Client: The target is a DUF2849 domain-containing protein from Alphaproteobacteria.

Target sequence: MNDVTEDCSEYVVTANEVLSGDTVFRAADDEWVRGIDAAAVLKCEDTGFVALGEAQKDEHANIVMGAYLVEVSREGGAIRPVHIRERIRALGPTVRADLARAAQGFSTSEVVDQ

Starting antibody Fv, numbered sequentially along each chain: VH: QVQLQESGPGLVAPSQSLSITCTVSGFSLTSHAVNWVRQPPGKGLEWLGMILSSGRTFYNSALKSRLSISKDNSKSQVFLKMNSLHTDDTARYYCARTWKFTMGYWGQGTTLTVSS VL: DIVLTQSPASLSASVGETVTITCRASGNIGYNLAWYQQKQGKSPQLLVYSADNLRDGVPSRFSGSGSGTQYSLKINSLQPEDFGSYYCQHHYGFSTTFGGGTKLEIK

Backbone model:
């Protein structure tokens, strides 16, 4: 199987906002947003490496902490983390709580955060 | 199928420069990043740097002043150059293509010995 | 930059035993950690990506876990071919580093 034709995974950059502790995602134009569906989706390695490097500047400026890439997929057009713990982190304490509950598909055994 | 193969001089004198070539096949250098990693005899892996598909480069900060990574997309080749060699630069040198932000495909490596 | 600290540095075990190797990151890297196996005289090979995903073709006796700053590689029911060195690796952006390695030897 030629890797060039294999999956070019999609990613978003996530972090925690220093002042609030809130989960945030990096949007276009280097802004941080609280809803994952407003995040910039990064395809393949180059855009992911570049975006993570730009996010590191905001870590040095104490705007966010712990910036990292999260693999995502599309579920009915919505951006959703592929790993369940990242999905809970993204959809749990959002301002769109009704939408997060309506998208109930999470494993209930991993809902409890620290 | 993805393949990488390193080739280099084998033996080089101290204070001289190293040039190692990574020849790739089964993928395009315009689509994937390539890393350089070295391993001194009996020791662990040390990341040296990478070149993105765009040509942008990143380097290990401890070695940055001595390293240069470049590529020729049309020849499917990536080049590692390192100046001012020391005997401590004796190692096996690998190139590796990224896969899901890891080093998913590795060459066999080529050994460099820095000795008079 | 992120520093990865592996432990133990070396480990002796018998075929059939279960072993766990750990990797600690100096800062939060989420799930962005990989595990590699390197057999004597061979190139490293990717085993685990994104902390807990096995690469296709890796035996199911291997498993990765952890997030944030603490990660583990577990090998159930060791086989003779599992002996060698294991490395964790932070696989993002401007700062890519390997842990110091864990040498797994037959007892």
């Amino acid at each position: 199987m030629n890797d060039v034709t294999e999956d070019c995974s999609e990613y978003v950059v996530t972090a925690n906002e220093v002042l609030s502790g809130d989960t945030v995602f990096r949007a276009a134009d280097d802004e941080w947003v609280r809803g994952i569906d407003a995040a910039a989706v990064l395809k393949c390695e180059d855009t992911g490496f570049v975006a993570l490097g730009e996010a590191q500047k905001d870590e040095h400026a104490n705007i966010v902490m712990g910036a990292y890439l999260v693999e995502v997929s599309r579920e009915g057009g919505a951006i959703r983390p592929v790993h369940i713990r990242e999905r809970i982190r993204a959809l749990g304490p959002t301002v769109r709580a009704d939408l997060a509950r309506a998208a109930q598909g999470f494993s209930t055994s991993e809902v409890v955060d620290q | 199928q993805v393949q990488l193969q390193e080739s280099g001089p084998g033996l080089v004198a101290p204070s001289q420069s190293l040039s190692i070539t990574c020849t790739v096949s089964g993928f395009s250098l315009t689509s994937h990043a390539v890393n350089w990693v070295r391993q001194p005899p009996g020791k662990g892996l040390e990341w040296l740097g990478m070149i993105l598909s765009s040509g942008r480069t990143f380097y290990n900060s401890a070695l940055k002043s001595r390293l240069s990574i470049s590529k020729d997309n049309s020849k499917s080749q990536v080049f590692l150059k390192m100046n001012s060699l020391h005997t401590d630069d004796t190692a096996r040198y690998y190139c590796a293509r990224t896969w899901k932000f890891t080093m998913g495909y590795w060459g066999q490596g080529t050994t460099l010995t820095v000795s008079s | 930059d992120i520093v990865l600290t592996q432990s133990p540095a070396s480990l002796s075990a018998s075929v059939g035993e279960t072993v766990t190797i750990t990797c600690r990151a100096s800062g939060n890297i989420g799930y962005n950690l990989a595990w590699y196996q390197q057999k004597q005289g061979k190139s490293p090979q990717l085993l685990v990506y994104s902390a807990d995903n096995l690469r296709d073709g890796v035996p199911s006796r291997f498993s990765g876990s952890g997030s944030g700053t603490q990660y583990s590689l577990k090998i159930n029911s060791l086989q003779p071919e599992d002996f060698g060195s294991y490395y964790c690796q932070h696989h993002y952006g401007f700062s890519t580093t390997f842990g110091g390695g864990t040498k797994l030897e037959i007892k």

Consultant: The structures, and whether each change strengthens or weakens binding, are computational predictions that no measurement has confirmed.

Client: Round 1 combines VH Y105T + VL G30L + VL D52E. What happens?

Consultant: Predicted affinity falls sharply, and no reliable bound structure emerges. In the starting design, VH Y105 has no stable target contact, while VL G30 and VL D52 only brush target Y68 and H83, respectively. Leucine may crowd the space beside Y68, but the three mutations cannot be separated.

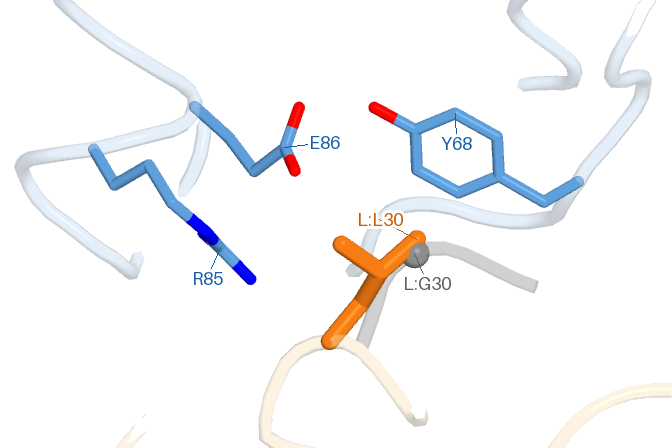
VL G30L near target Y68, R85 and E86, with the old side chain gray, the new one orange and target residues blue. The close-ups each come from a single predicted structure, whose polar contacts are dashed; only those that persist from model to model count as bonds in the text.

Client: What about VH Y105K alone in round 2?

Consultant: Predicted affinity is essentially unchanged. Neither tyrosine nor lysine at this CDR-H3 position holds a steady contact with the target, so the added charge seems to find no partner. VL F94 picks up packing against target V50, without evident benefit. The starting design remains the parent sequence.

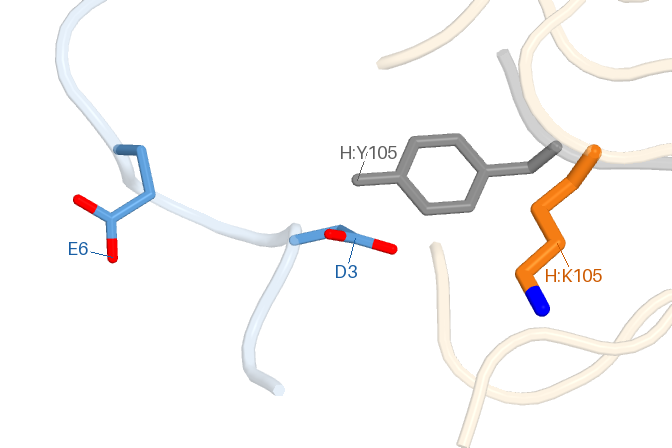
VH Y105K with target D3 and E6.

Client: How does VH S53K + VL N32D fare in round 3?

Consultant: It is predicted to bind more weakly. In the parent sequence, VH S53 hydrogen-bonds to target D46 through both backbone and side chain, and VL N32 bonds to the backbone of target L69. Lysine adds bulk and aspartate removes a hydrogen-bond donor. Either could matter, but the modelled complex is too uncertain to say.

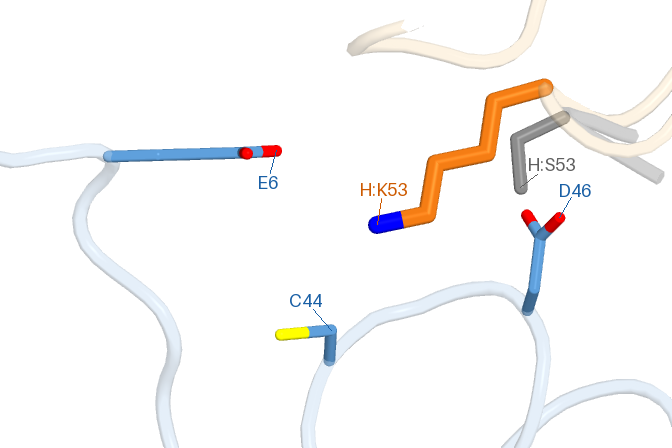
VH S53K with target E6, C44 and D46.

Client: Round 4 is VL Y31R, in CDR-L1.

Consultant: Predicted affinity rises. The tyrosine lies against target H83, R85 and E86. Arginine packs against target Y68 and R85 and forms a salt bridge with E86, which probably helps offset the nearby positive charge of R85. Elsewhere, the VH A33 backbone gains a hydrogen bond to target E45, while VL N32 loses its bond to target L69. This becomes the parent sequence.

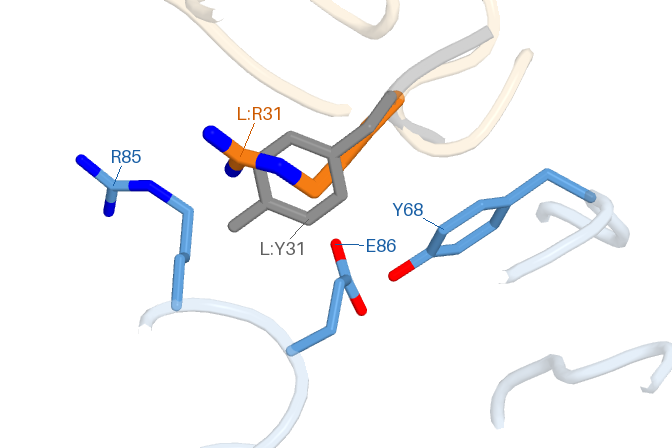
VL Y31R with target Y68, R85 and E86, the old binder overlaid on the new pose.

Client: And VH T98K in round 5?

Consultant: Predicted affinity is much lower, with no dependable pose. This CDR-H3 threonine hydrogen-bonds to target E45 and rests against target F49. Lysine could in principle pair with the glutamate, but its long side chain may not fit where a compact one sits.

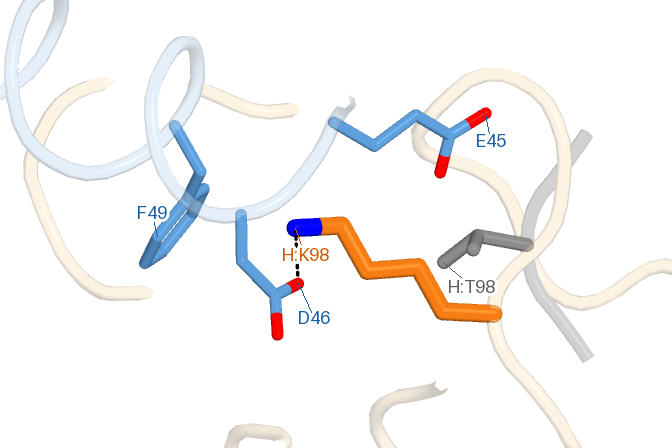
VH T98K with target E45, D46 and F49.

Client: Round 6 puts glycine there, VH T98G.

Consultant: That variant is predicted to bind more weakly. Glycine only grazes target E45, giving up the threonine's hydrogen bond and its packing on target F49. The backbones of VH W99 and F101 gain bonds to E45, but apparently do not compensate. Together with the lysine result, this suggests a snug site that needs filling.

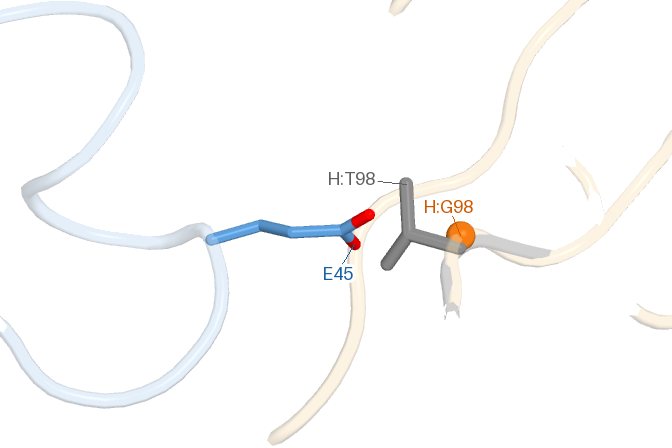
VH T98G with target E45, the old binder overlaid on the new pose.

Client: What does VH A33S + VH W99Y do in round 7?

Consultant: Predicted affinity falls. The backbone bond from VH A33 in CDR-H1 to target E45 disappears, and the serine makes only slight contact with target D46. At VH 99, either ring just skims E45. The lost bond is a plausible cause, though neither mutation is tested alone.

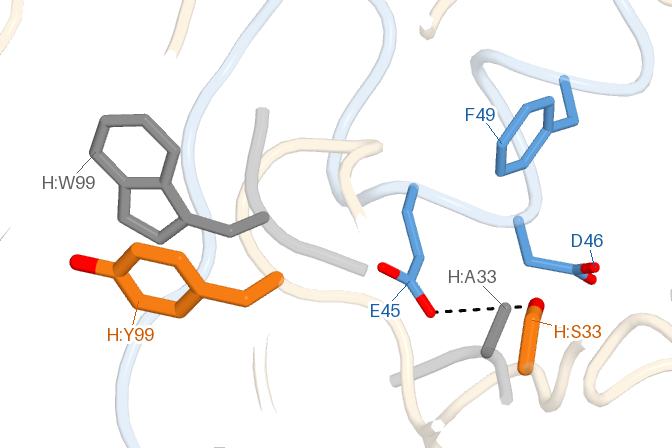
VH A33S + VH W99Y with target E45, D46 and F49.

Client: Round 8 brings VH S53Q + VH F101L + VL G30S.

Consultant: Predicted affinity is lower. Glutamine packs against target D46 but loses both of the serine's hydrogen bonds. Leucine retains the phenylalanine's contacts with target Y11, E45, F49 and L69, loses G48, and adds a backbone bond to E45. VL S30 bonds to the target G66 backbone and packs on Y68. VH S54 also loses a bond to D46, so a looser hold on that aspartate may outweigh the gains.

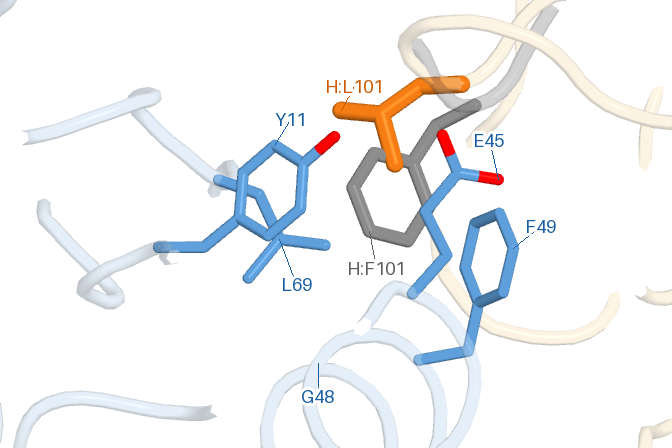
VH F101L with target Y11, E45, G48, F49 and L69.

Client: What comes of VH L52I in round 9?

Consultant: The design is predicted to bind more weakly. This CDR-H2 leucine packs against target D46 and F49, whereas isoleucine reaches only D46. Hydrogen bonds from VH A33 to target E45 and VH S54 to D46 also go. Branching closer to the backbone may disturb the loop's fit, even at equal size and hydrophobicity.

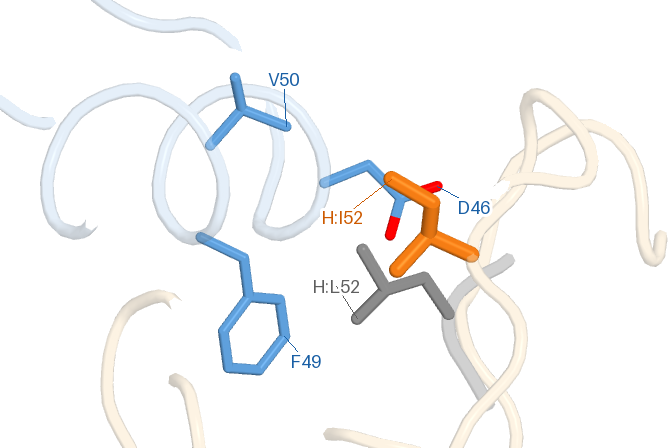
VH L52I with target D46, F49 and V50.

Client: Round 10 tries VH T98Y.

Consultant: Predicted affinity falls steeply. Tyrosine still packs against target F49 but loses the hydrogen bond to target E45, and the bonds from VH A33 to E45 and VH S54 to target D46 vanish too. With lysine, glycine and tyrosine all faring worse, the site seems to suit threonine's small size and well-placed hydroxyl.

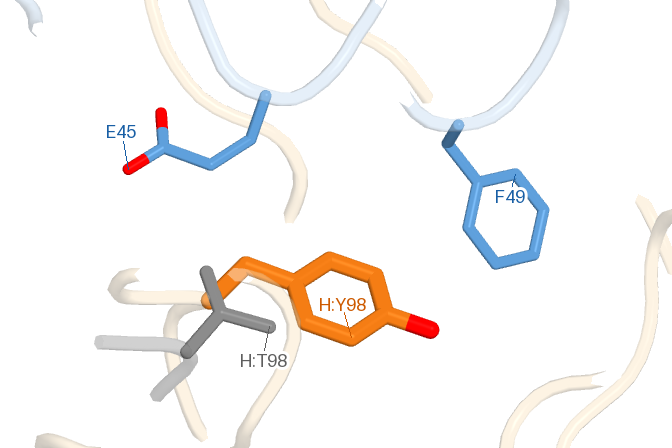
VH T98Y with target E45 and F49.

Client: And VL R31M in round 11?

Consultant: Predicted affinity is lower. Methionine packs only against target H83, giving up the arginine's contacts with target Y68 and R85 and its salt bridge to E86. Removing the repulsion from R85 apparently does not repay those losses. Arginine outperforms both uncharged residues tried here, so it stays.

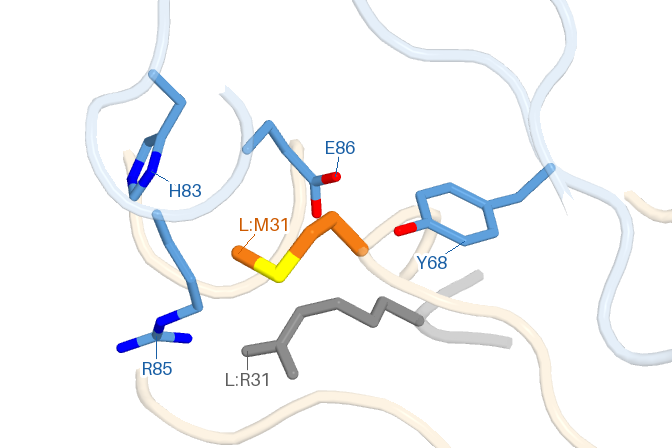
VL R31M with target Y68, H83, R85 and E86.

Client: What does round 12 show for VH S53A?

Consultant: It is predicted to bind more tightly. Alanine keeps the backbone hydrogen bond to target D46 and drops the side-chain one, so the hydroxyl appears dispensable. The contacts do not explain why removing it helps. The mutation joins VL Y31R in the parent sequence.

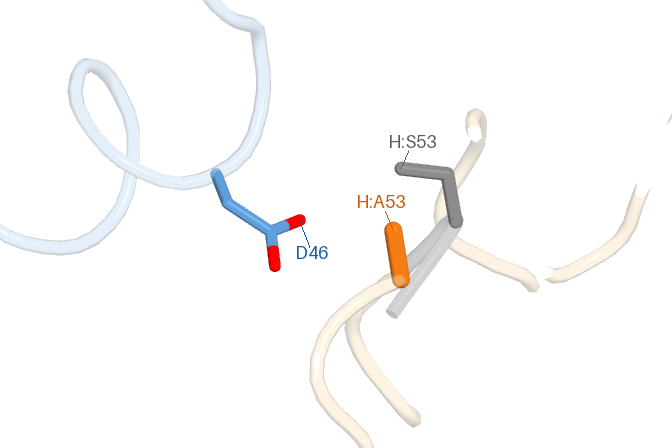
VH S53A with target D46.

Client: Round 13 pairs VH L52D + VL D52N.

Consultant: Predicted affinity is far lower, and the complex cannot be modelled with confidence. VH L52 packs against target D46 and F49, so aspartate would put a negative charge beside an acid and an aromatic ring. In CDR-L2, VL D52 now has a salt bridge to target R85, which neutral asparagine cannot form. Either change, or both, could be responsible.

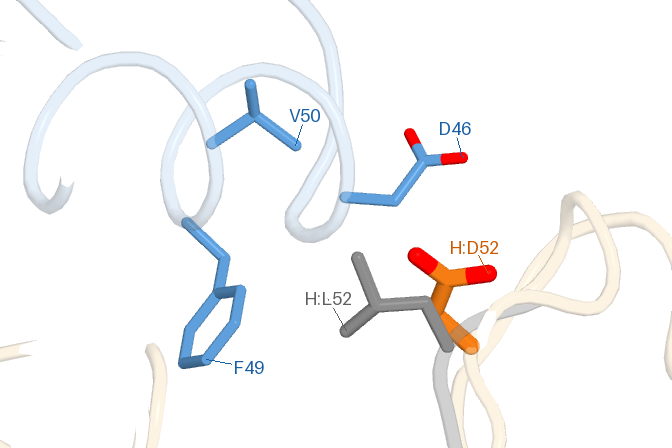
VH L52D with target D46, F49 and V50.

Client: How about VH S31W + VH A53K in round 14?

Consultant: Predicted affinity falls a long way. VH S31 only brushes target E45, while tryptophan packs against target V4, T5 and E6. Lysine keeps the backbone bond to target D46 and adds a salt bridge to E6. However, VH T98 loses packing on E45, and VL F94 on target E54. The bulky pair may gain contacts at the edge at the expense of the central fit.

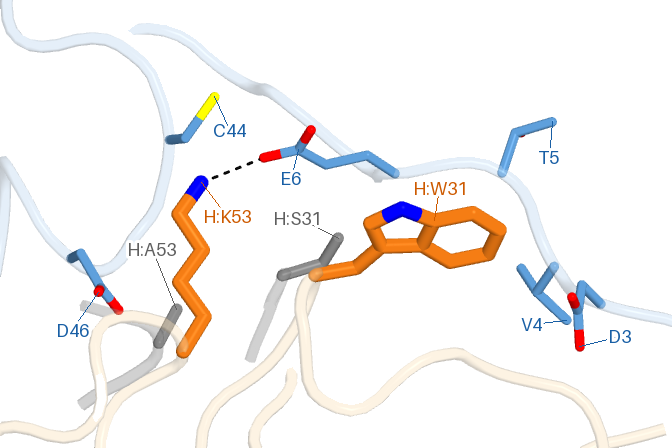
VH S31W + VH A53K with target D3, V4, T5, E6, C44 and D46.

Client: Round 15 is VH S31G + VL I29L.

Consultant: Predicted affinity is higher. Before and after, VH 31 just grazes target E45, and VL 29 only lightly meets target G66, A67 and Y68. The contacts therefore offer no explanation, though subtle changes in loop shape are possible. Both mutations enter the parent sequence, with neither credited individually.

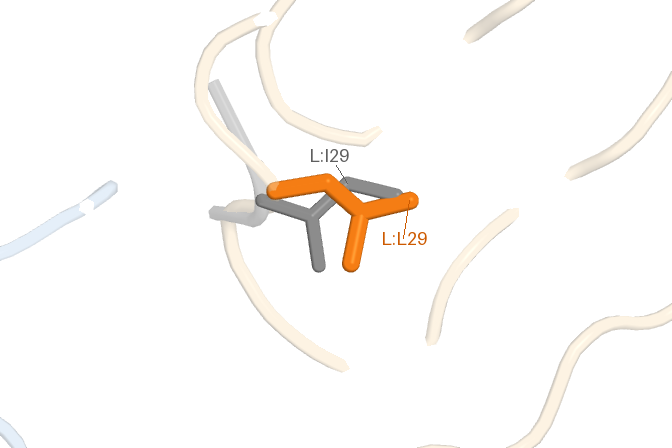
VL I29L, with no target residue close enough to be drawn.

Client: What happens in round 16 with VL F94W + VL S95T + VL T96Y?

Consultant: This CDR-L3 variant is predicted to bind more tightly. VL F94 packs against target V50, G53 and E54. Tryptophan keeps those contacts, adds F49 and K57, and hydrogen-bonds to the backbone of F49 and V50. VL 95 and 96 previously have no steady contact, but now threonine brushes target F49 and tyrosine packs against it.

The pose shifts, bringing VH F58 onto F49 in place of VH L52, while VH A33 and S54 each lose a hydrogen bond. Surrounding F49 with aromatic rings plausibly drives the gain, although no mutation is isolated. All three are carried forward.

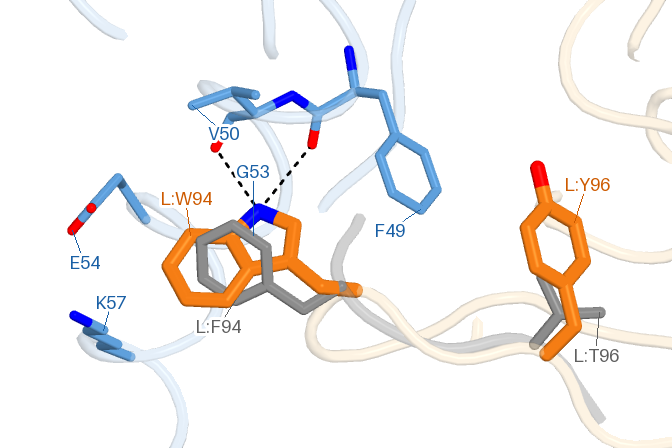
VL F94W + VL T96Y with target F49, V50, G53, E54 and K57.

Client: And VL G30V in round 17?

Consultant: Predicted affinity is much lower. Valine packs against target G66 and Y68, which glycine only skims, but the pose moves. VH L52 returns to target F49, VH F58 leaves it, and VH K100 loses its backbone bond to target E45. This CDR-L1 position may need glycine's small size or flexibility, consistent with the earlier combinations containing leucine or serine.

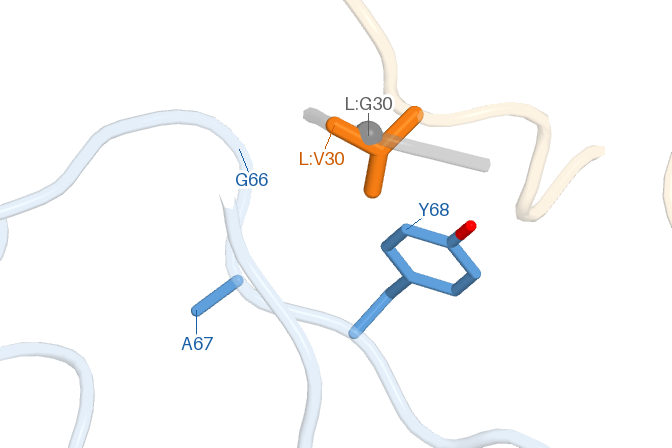
VL G30V with target G66, A67 and Y68.

Client: Round 18 combines VH S54T + VL Y92V.

Consultant: Predicted affinity falls. Threonine preserves the backbone bond to target D46. VL Y92 packs against target Q56 and E59 and hydrogen-bonds to E59, whereas the shorter valine reaches only Q56. VL R31 also loses its packing on target Y68 and R85. The contacts point toward the missing tyrosine, but the pair is not separated.

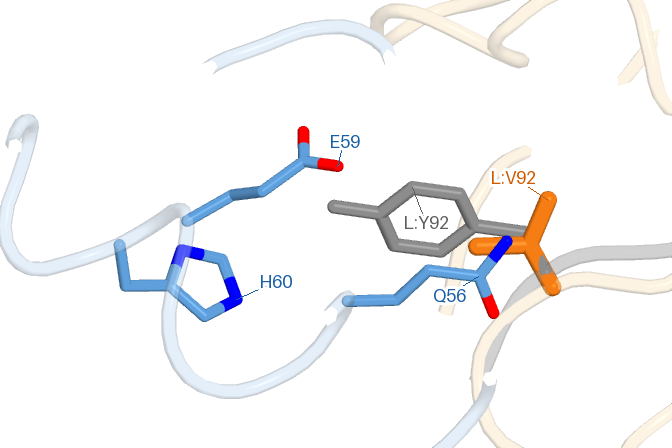
VL Y92V with target Q56, E59 and H60.

Client: Which design comes out best overall?

Consultant: The round 16 design, carrying VH S31G + VH S53A + VL I29L + VL Y31R + VL F94W + VL S95T + VL T96Y. Its predicted affinity is far higher than the starting design's, and its interface is modelled with confidence.

Final sequence: VH: QVQLQESGPGLVAPSQSLSITCTVSGFSLTGHAVNWVRQPPGKGLEWLGMILASGRTFYNSALKSRLSISKDNSKSQVFLKMNSLHTDDTARYYCARTWKFTMGYWGQGTTLTVSS VL: DIVLTQSPASLSASVGETVTITCRASGNLGRNLAWYQQKQGKSPQLLVYSADNLRDGVPSRFSGSGSGTQYSLKINSLQPEDFGSYYCQHHYGWTYTFGGGTKLEIK

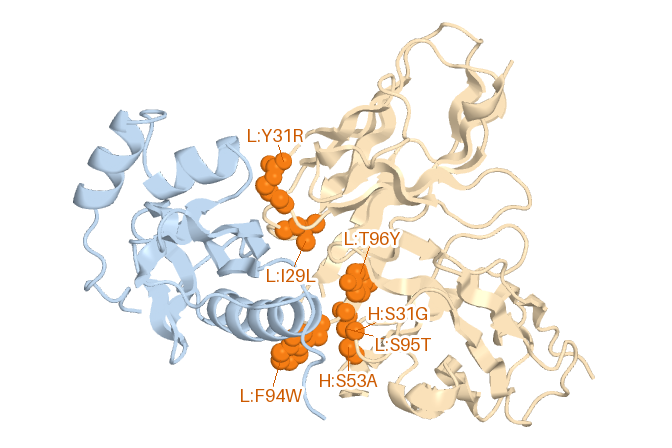
The whole final complex, with the target pale blue, the binder pale orange and side chains that differ from the start as orange spheres.

Client: So what does this target want from a binder?

Consultant: The predictions favor a largely aromatic enclosure for target F49, built from VH M50, F58 and F101 and VL H91, W94 and Y96. Target E45 and D46 take backbone hydrogen bonds from VH K100, A53 and S54, with threonine preferred at VH 98 and leucine at VH 52.

Around that core, they favor lysine at VH 100 for target E71, aspartate at VL 52 for target R85, and tyrosine at VL 92 for target Q56 and E59. Arginine at VL 31 packs against target Y68 and R85, although its salt bridge to E86 is absent from the final model.

The predictions argue against resizing VH 98 or replacing glycine at VL 30. Less certainly, since the evidence comes from combined mutations, they also disfavor bulk at VH 31 and 53 and an acidic residue at VH 52.